Editing a minibinder against a Nocardia DUF3558 domain-containing protein

The starting design is a helical minibinder of 74 residues, set against a DUF3558 domain-containing protein from Nocardia. All structures and binding outcomes here come from computation, not measurement.

Target: MGFAIATAMALVGCESSSSEGDMFPSSPLPAAEPSLAASVPQGYDPCKDISAEVLASENLTLRGQADAEADGGVKWRGCRYGRSDGYVVSIRATNLTVEVVRGKQLPEAQEFTIAGRRAISTRQFDGPYIKEACTVDVSMQGGSLEFNLNNPASNRDTGSVDSCELARRLTEKVVPTMPATA

Starting design: MDLLKLSDAELYWIYQNRQDYLEDKKDGDSYASPERRKLYEEFYDLLKDNPKFRKRFEKIKQKNPFPPIEYYLR

Computed backbone of the complex, before any changes:
Amino acid sequence: MGFAIATAMALVGCESSSSEGDMFPSSPLPAAEPSLAASVPQGYDPCKDISAEVLASENLTLRGQADAEADGGVKWRGCRYGRSDGYVVSIRATNLTVEVVRGKQLPEAQEFTIAGRRAISTRQFDGPYIKEACTVDVSMQGGSLEFNLNNPASNRDTGSVDSCELARRLTEKVVPTMPATA
Amino acid sequence: MDLLKLSDAELYWIYQNRQDYLEDKKDGDSYASPERRKLYEEFYDLLKDNPKFRKRFEKIKQKNPFPPIEYYLR
């Protein structure tokens, strides 16, 4: 008697309960959620761990925090640095991996290796300002360290240099100093 | 330059650079050429004076309420 409730309710108590005798896949290919970690990588803090020598060699000073979030659980934690009449760069740990960034098929994507780590450089857009912005993502455990560099051509100090050249130069100074476990 | 023809990613990038310029200028620590300052003024005037553009740009900001918008405007 009371089990009538139990039979129907127990059967339907899970989302797969509609599956009694039904074995065809319903139209859902559940879109494989991007395999993002729940949080940004913890092994390197770009606000604290970049050596004063590296920052001085690029004439960079701290300009503020650059934390951000986006749809799909994407997260950034880090800081913005800049140089007088020169480029500005946000350096952030993110749960985006190099593989995920590669899958975005952004303009001018180039893969390379720095200090044994996979890396990718990209542009965020096509058009007349394409050389003024560059992003480099360098693999970390659980995501990447991302260098998002803006270099308007009007900058007196660095404006004649392609933003990806600047980003690679900076990345080549920072990344070798990272702990191997990062 | 016709700002209305730029992509959403380009418009947001101009916005970010204008904000960085203004922030750094408070400290006497930034430069923009006369041509670049005119671009920033045109962008600001378009936001101020064109409600359709302002509504478009508000949507760009809503998709990405924080500065790094680049990865999801694609």
């Amino acid at each position: 008697m009371g089990f009538a409730i139990a039979t129907a309710m127990a059967l339907v108590g899970c989302e797969s309960s509609s599956s009694e005798g039904d074995m065809f896949p319903s139209s859902p290919l559940p879109a494989a959620e991007p395999s993002l970690a729940a949080s940004v990588p913890q092994g390197y803090d770009p606000c604290k761990d970049i050596s004063a020598e590296v920052l001085a060699s690029e004439n960079l000073t701290l300009r503020g925090q650059a934390d951000a979030e986006a749809d799909g659980g994407v997260k950034w934690r880090g800081c913005r640095y800049g140089r007088s009449d020169g480029y500005v760069v946000s350096i952030r740990a993110t749960n985006l991996t190099v593989e995920v960034v590669r899958g975005k098929q952004l303009p001018e994507a180039q893969e390379f290796t720095i200090a044994g780590r996979r890396a990718i450089s990209t542009r965020q857009f096509d058009g007349p300002y394409i050389k003024e912005a560059c992003t480099v993502d360098v693999s970390m455990q659980g995501g990447s360290l991302e260098f998002n560099l803006n270099n308007p051509a009007s900058n007196r100090d660095t404006g004649s240099v392609d933003s990806c050249e600047l980003a690679r130069r900076l990345t080549e100074k920072v990344v070798p100093t990272m702990p191997a476990t990062a | 330059m016709d700002l209305l023809k730029l992509s959403d990613a380009e418009l947001y990038w101009i916005y970010q650079n204008r904000q960085d310029y203004l922030e750094d200028k408070k400290d006497g620590d930034s430069y923009a050429s006369p041509e670049r300052r005119k671009l920033y003024e045109e962008f600001y005037d378009l936001l101020k004076d064109n409600p359709k553009f302002r509504k478009r740009f508000e949507k760009i900001k809503q998709k990405n309420p924080f500065p790094p918008i680049e990865y999801y405007l694609r």

The binder's first helix lays A9, E10 and W13 against target F125, while D20 and D24 form salt bridges with target R80 and R63. From the second helix, R36 pairs with target E132 and L39 touches target Y129. In the fourth, P68 rests by target W76 and Y71 by target L96 and L106. All edits are to the binder.

1. What is the verdict on N17L/D24T: a help, a hindrance or neither for binding? Prediction: neither, really. Leucine fits more closely against target N150 and P152 than asparagine does, but threonine gives up the salt bridge to target R63, and the pose shifts. Gain and loss may cancel. The starting design remains the working design.

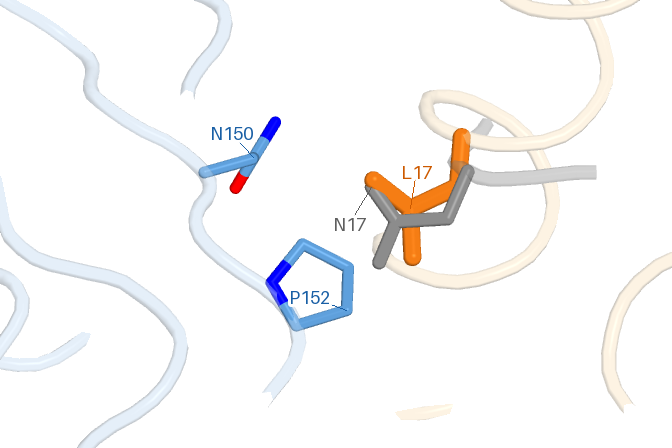
N17L beside target N150 and P152, with the old side chain gray, the new one orange and target residues blue. Each close-up shows one of several predicted models, with close polar atoms joined by dashes; some don't hold up in repeat predictions, and the text doesn't count them.

2. Would R36L/N64H be a gain or a loss for binding? Prediction: a loss. Leucine touches target P152 but cannot replace arginine's salt bridge to target E132, and the binder shifts. Binder position 64 has no lasting contact either way, so the missing charge pair is the likelier cause. The mutant is dropped.

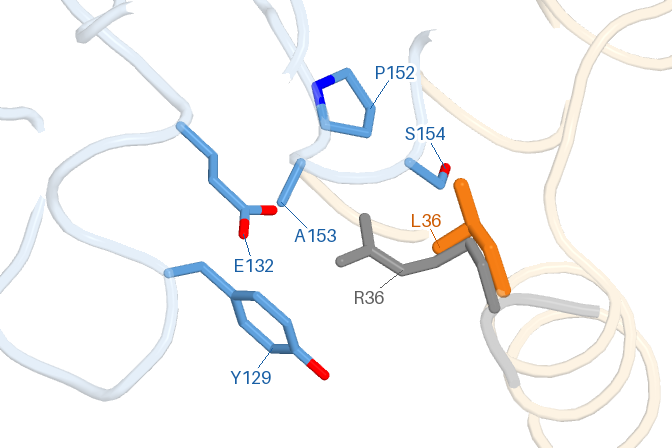
R36L near target E132 and P152.

3. Is F66G/P68G a poorer binder than the working design? Prediction: no, a better one. Binder F66 only grazes the target, and glycine at 68 surrenders proline's contacts with target A68, W76 and R92. Between the edits, the backbone of binder P67 gains a hydrogen bond to target R92, perhaps because the glycines let this stretch settle differently. This becomes the working design.

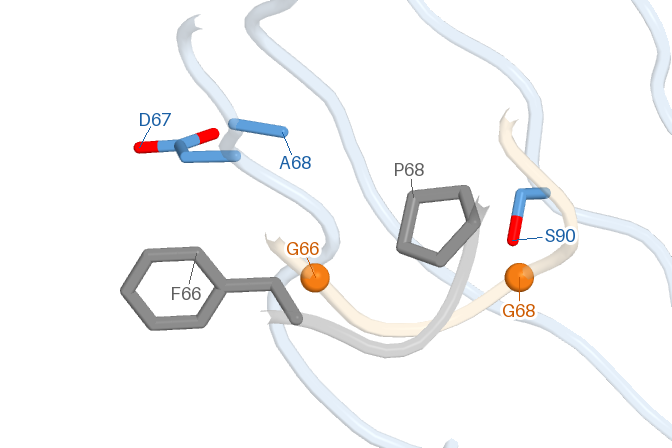
F66G/P68G near target D67, A68 and S90, with the old binder laid onto the new pose.

4. Does P67V/E70F bind more tightly or more loosely than the working design? Prediction: neither, affinity is about level. Valine keeps the hydrogen bond to target R92, which needs only backbone, and binder position 70 finds no steady partner as either residue. The pose shifts, but the working design stays.

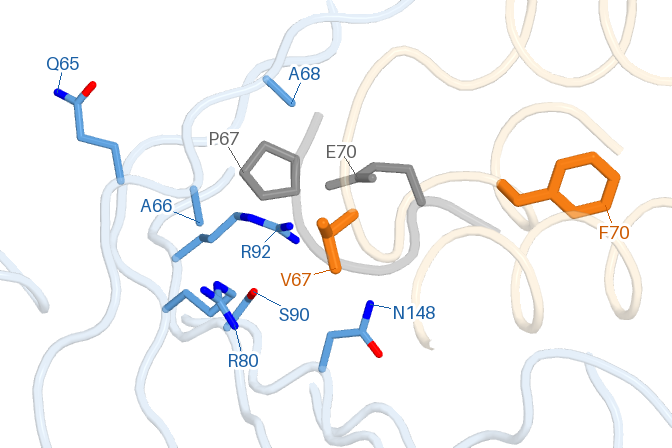
P67V/E70F near target A66, S90 and R92.

5. Would L39N/I69F change how well the binder holds the target? Prediction: essentially no. Asparagine loses leucine's contact with target Y129, while phenylalanine in the fourth helix gains contact with target A70 and W76. One nonpolar patch may be replacing another. Neither edit is kept.

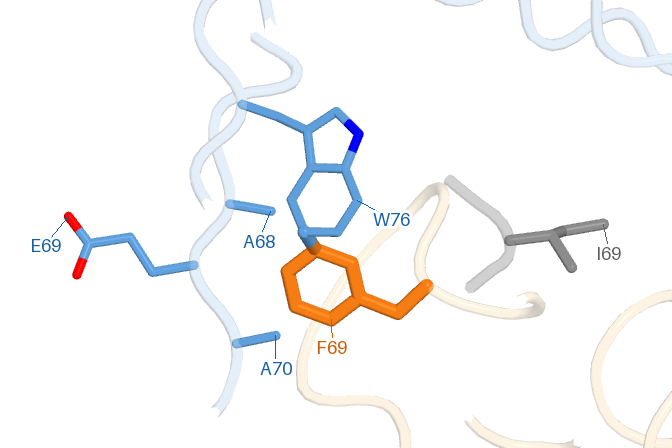
I69F near target A70 and W76, with the old binder laid onto the new pose.

6. Is D27K/S30G a help, a hindrance or neither? Prediction: a help. Direct contacts do not explain it: binder position 27 stays clear of the target, and position 30 only brushes target D85 before and after. Nearby, binder S33 gains a backbone hydrogen bond to target S154, though binder D29 now sits near the like-charged D85. Glycine may let the loop rearrange. Both edits join the working design.

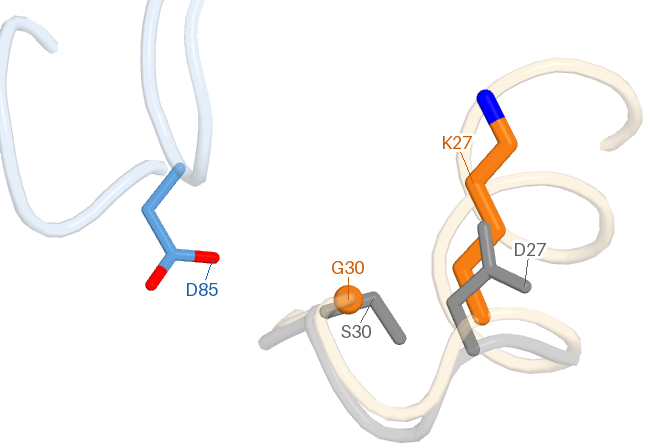
D27K/S30G with target D85.

7. Would R36L/L39Y/E70Q/Y72W be a gain or a loss? Prediction: a large loss. The salt bridge to target E132 disappears again, and tyrosine at 39 scarcely reaches target Y129. Glutamine loses the hydrogen bond that binder E70 now makes to target T135. Tryptophan adds contact with target V74 and W76 but loses tyrosine's bond to the backbone of target D71. Extra bulk seems poor compensation for these polar links, and the mutant is dropped.

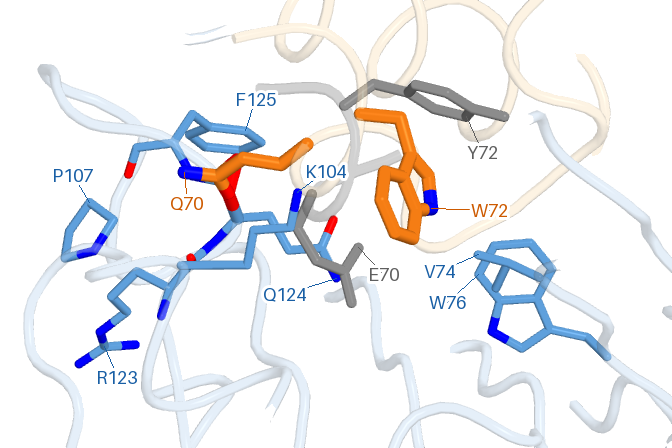
E70Q/Y72W near target V74, W76 and Q124.

8. Is A9P/E10Q/P67K/R74F a poorer binder than the working design? Prediction: no, an equivalent one. Binder positions 9 and 10 still lie against target F125, and glutamine adds hydrogen bonds to the target backbone at D126 and P128. However, binder K67 loses the bond to target R92, and F74 loses arginine's bonds to the target backbone at K104 and Q105. The exchanges appear to balance, and none is kept.

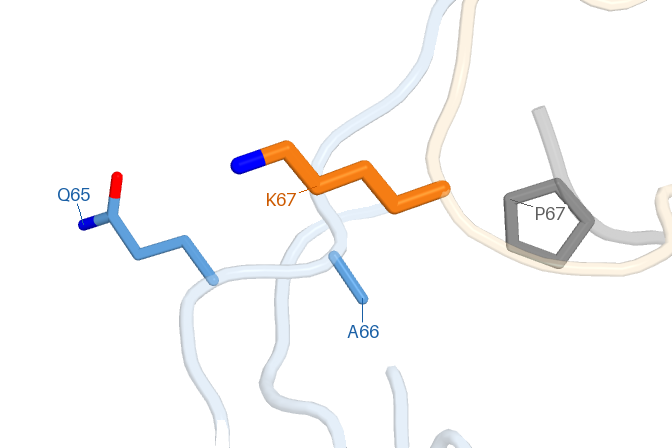
P67K near target Q65 and A66, with the old binder laid onto the new pose.

9. Does D20E/D24Q/Y40M/G68H bind more tightly or more loosely? Prediction: far more loosely. No reliable placement emerges, so the new contacts are unknown. Glutamine removes the charge facing target R63, and histidine might crowd the space by target W76 and R92, although proline fits there in the starting design. No single edit can be blamed, and the working design stands.

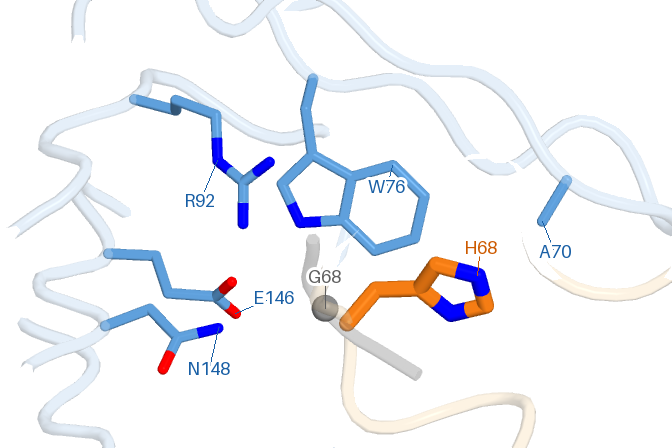
G68H near target W76, R92, E146 and N148.

10. Would N17G/L39R/Y40R/P67A bind any differently from the working design? Prediction: yes, much more weakly. Glycine loses the contact with target P152 and may destabilize the first helix. Binder R39 still touches target Y129, R40 finds no partner, and A67 trades target S90 and R92 for W76. The cause cannot be isolated, and the mutant is dropped.

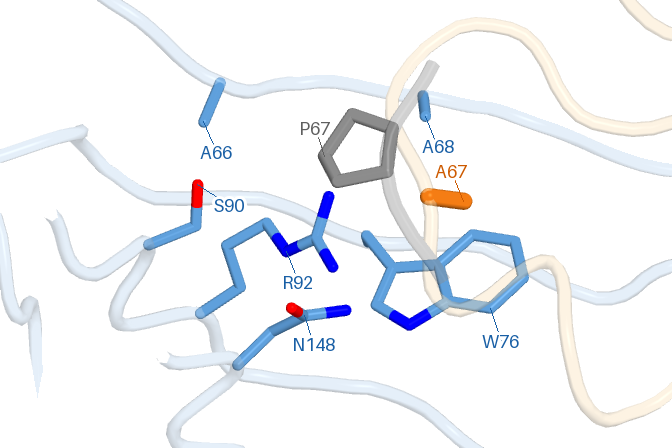
P67A near target W76, S90 and R92.

11. What is the verdict on D24I/R36G/P67V/L73N? Prediction: a major hindrance. Isoleucine and glycine erase the salt bridges to target R63 and E132. Binder V67 and N73 only skim the target, and the pose moves. Mutants 1 and 4 tolerate an uncharged residue at 24 and valine at 67, which points toward the loss of binder R36 without proving it. Nothing is carried forward.

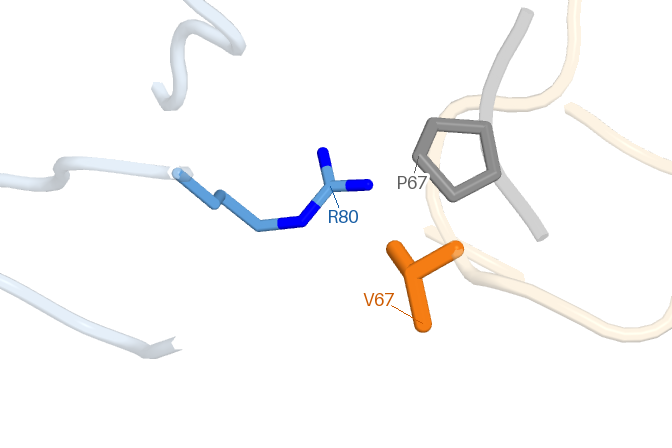
P67V near target R80, with the old binder laid onto the new pose.

12. Would W13F/D20G/D29I/G30E be a gain or a loss? Prediction: a loss. Phenylalanine fills tryptophan's site among target F125, Y129, E132 and A133 but cannot hydrogen-bond to target N150. Glycine at 20 gives up the salt bridge to target R80, isoleucine loses the bond to target S84, and binder E30 makes no steady contact. The lost polar links probably matter, and the mutant is set aside.

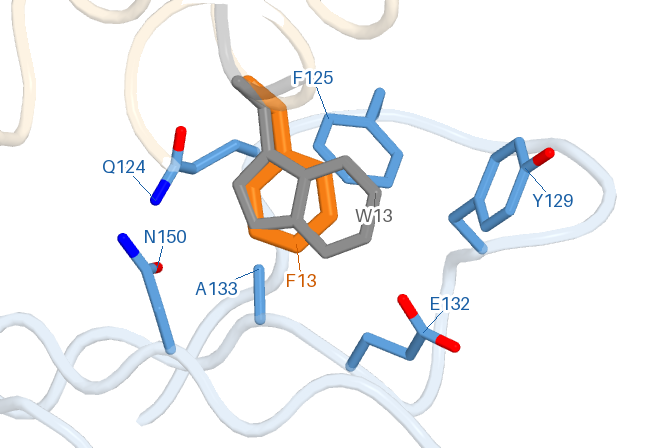
W13F among target F125, Y129, E132, A133 and N150.

13. Is W13Y/D20E/D24E/D29E a poorer binder than the working design? Prediction: no, a better one. Tyrosine keeps the aromatic contacts and swaps the hydrogen bond to target N150 for bonds to the side chain and backbone of target E132. Glutamate reaches farther than aspartate: binder E20 pairs with both target R63 and R80 and touches V88, while E24 keeps its bridge and lies along R63. Binder E29 retains the bond to target S84 without crowding D85. The credit belongs to the group, which becomes the working design.

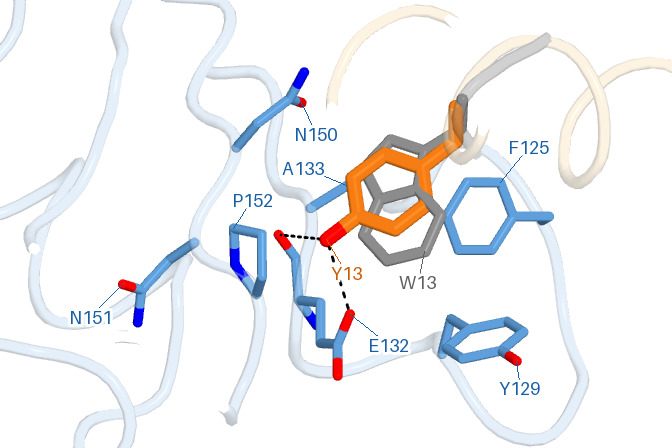
W13Y among target F125, Y129, E132, A133 and N150.

14. Does Q16G/R36E/L39F/K63E bind more tightly or more loosely? Prediction: far more loosely. The binder cannot be placed with confidence. Glutamate at 36 would face target E132 with the same charge, a plausible source of repulsion. The other edited positions have little or no target contact in the working design, though glycine could weaken the first helix. The mutant is dropped.

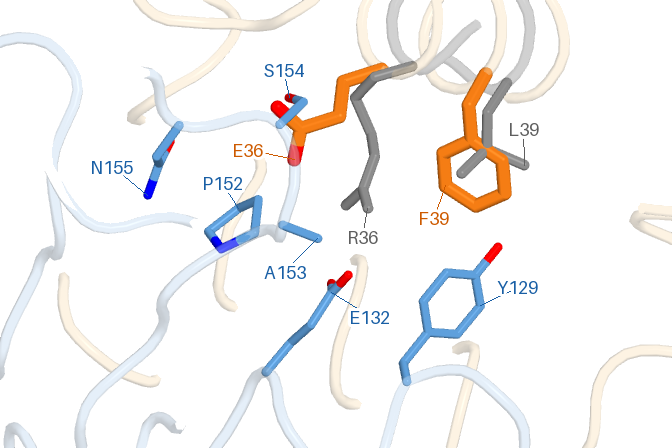
R36E/L39F near target Y129, E132 and P152, with the mutant laid onto the earlier design's pose.

15. Would N17M/P65K change binding? Prediction: essentially no. Methionine, like leucine earlier, lies against target N150 and P152, while lysine loosens proline's contact with target A68. The pose shifts and binder Y13 loses its bond to the backbone of target E132, possibly offsetting any gain. The working design stays.

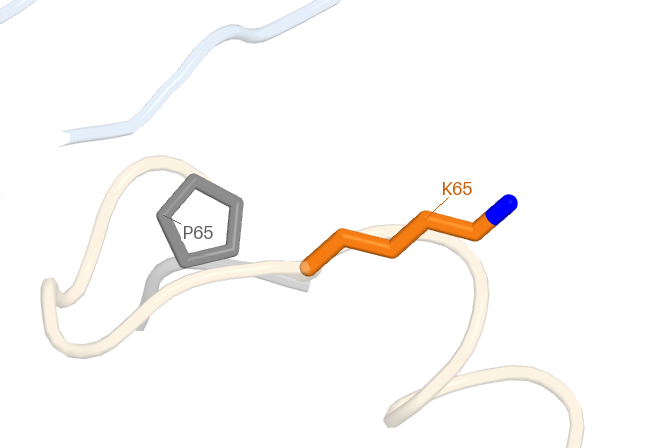
P65K, with the old binder laid onto the new pose and no target residue close enough to draw.

The best design overall is mutant 13, carrying W13Y/D20E/D24E/D27K/D29E/S30G/F66G/P68G. It is predicted to bind far better than the starting design, with a confidently modelled interface.

Final design: MDLLKLSDAELYYIYQNRQEYLEEKKKGEGYASPERRKLYEEFYDLLKDNPKFRKRFEKIKQKNPGPGIEYYLR

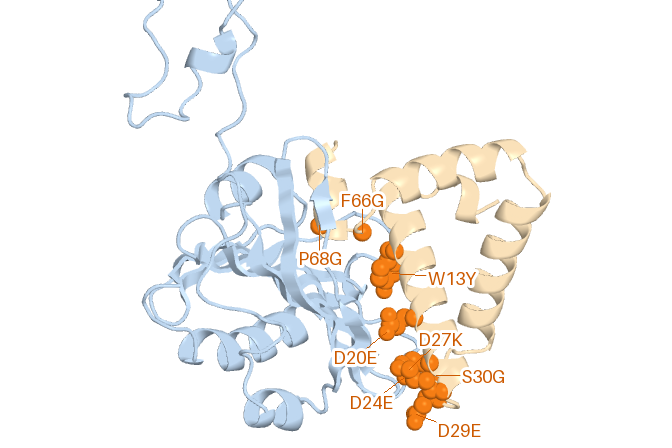
The final complex, with the target pale blue, the binder pale orange and side chains that differ from the start as orange spheres.

What does this target want from a binder? Since edits always come in groups, each preference is an inference. The predictions favor an aromatic residue able to hydrogen-bond at binder position 13, best seen with tyrosine, among target F125, Y129, E132 and A133. They favor arginine at 36 opposite target E132, and acids at 20 and 24 facing target R63 and R80. The best design uses glutamate at both, and at 29 beside target S84. Glycines at binder positions 30, 66 and 68 accompany predicted gains, while binder I69 and Y71 supply nonpolar contact with target W76 and with V101 and L106, respectively.

The predictions chiefly discourage replacing binder R36, since every mutant that does so fares worse. Glycine within the first helix also appears only in poorer mutants, and added hydrophobic bulk at 17, 69, 70 or 72 brings no predicted gain in the combinations tried.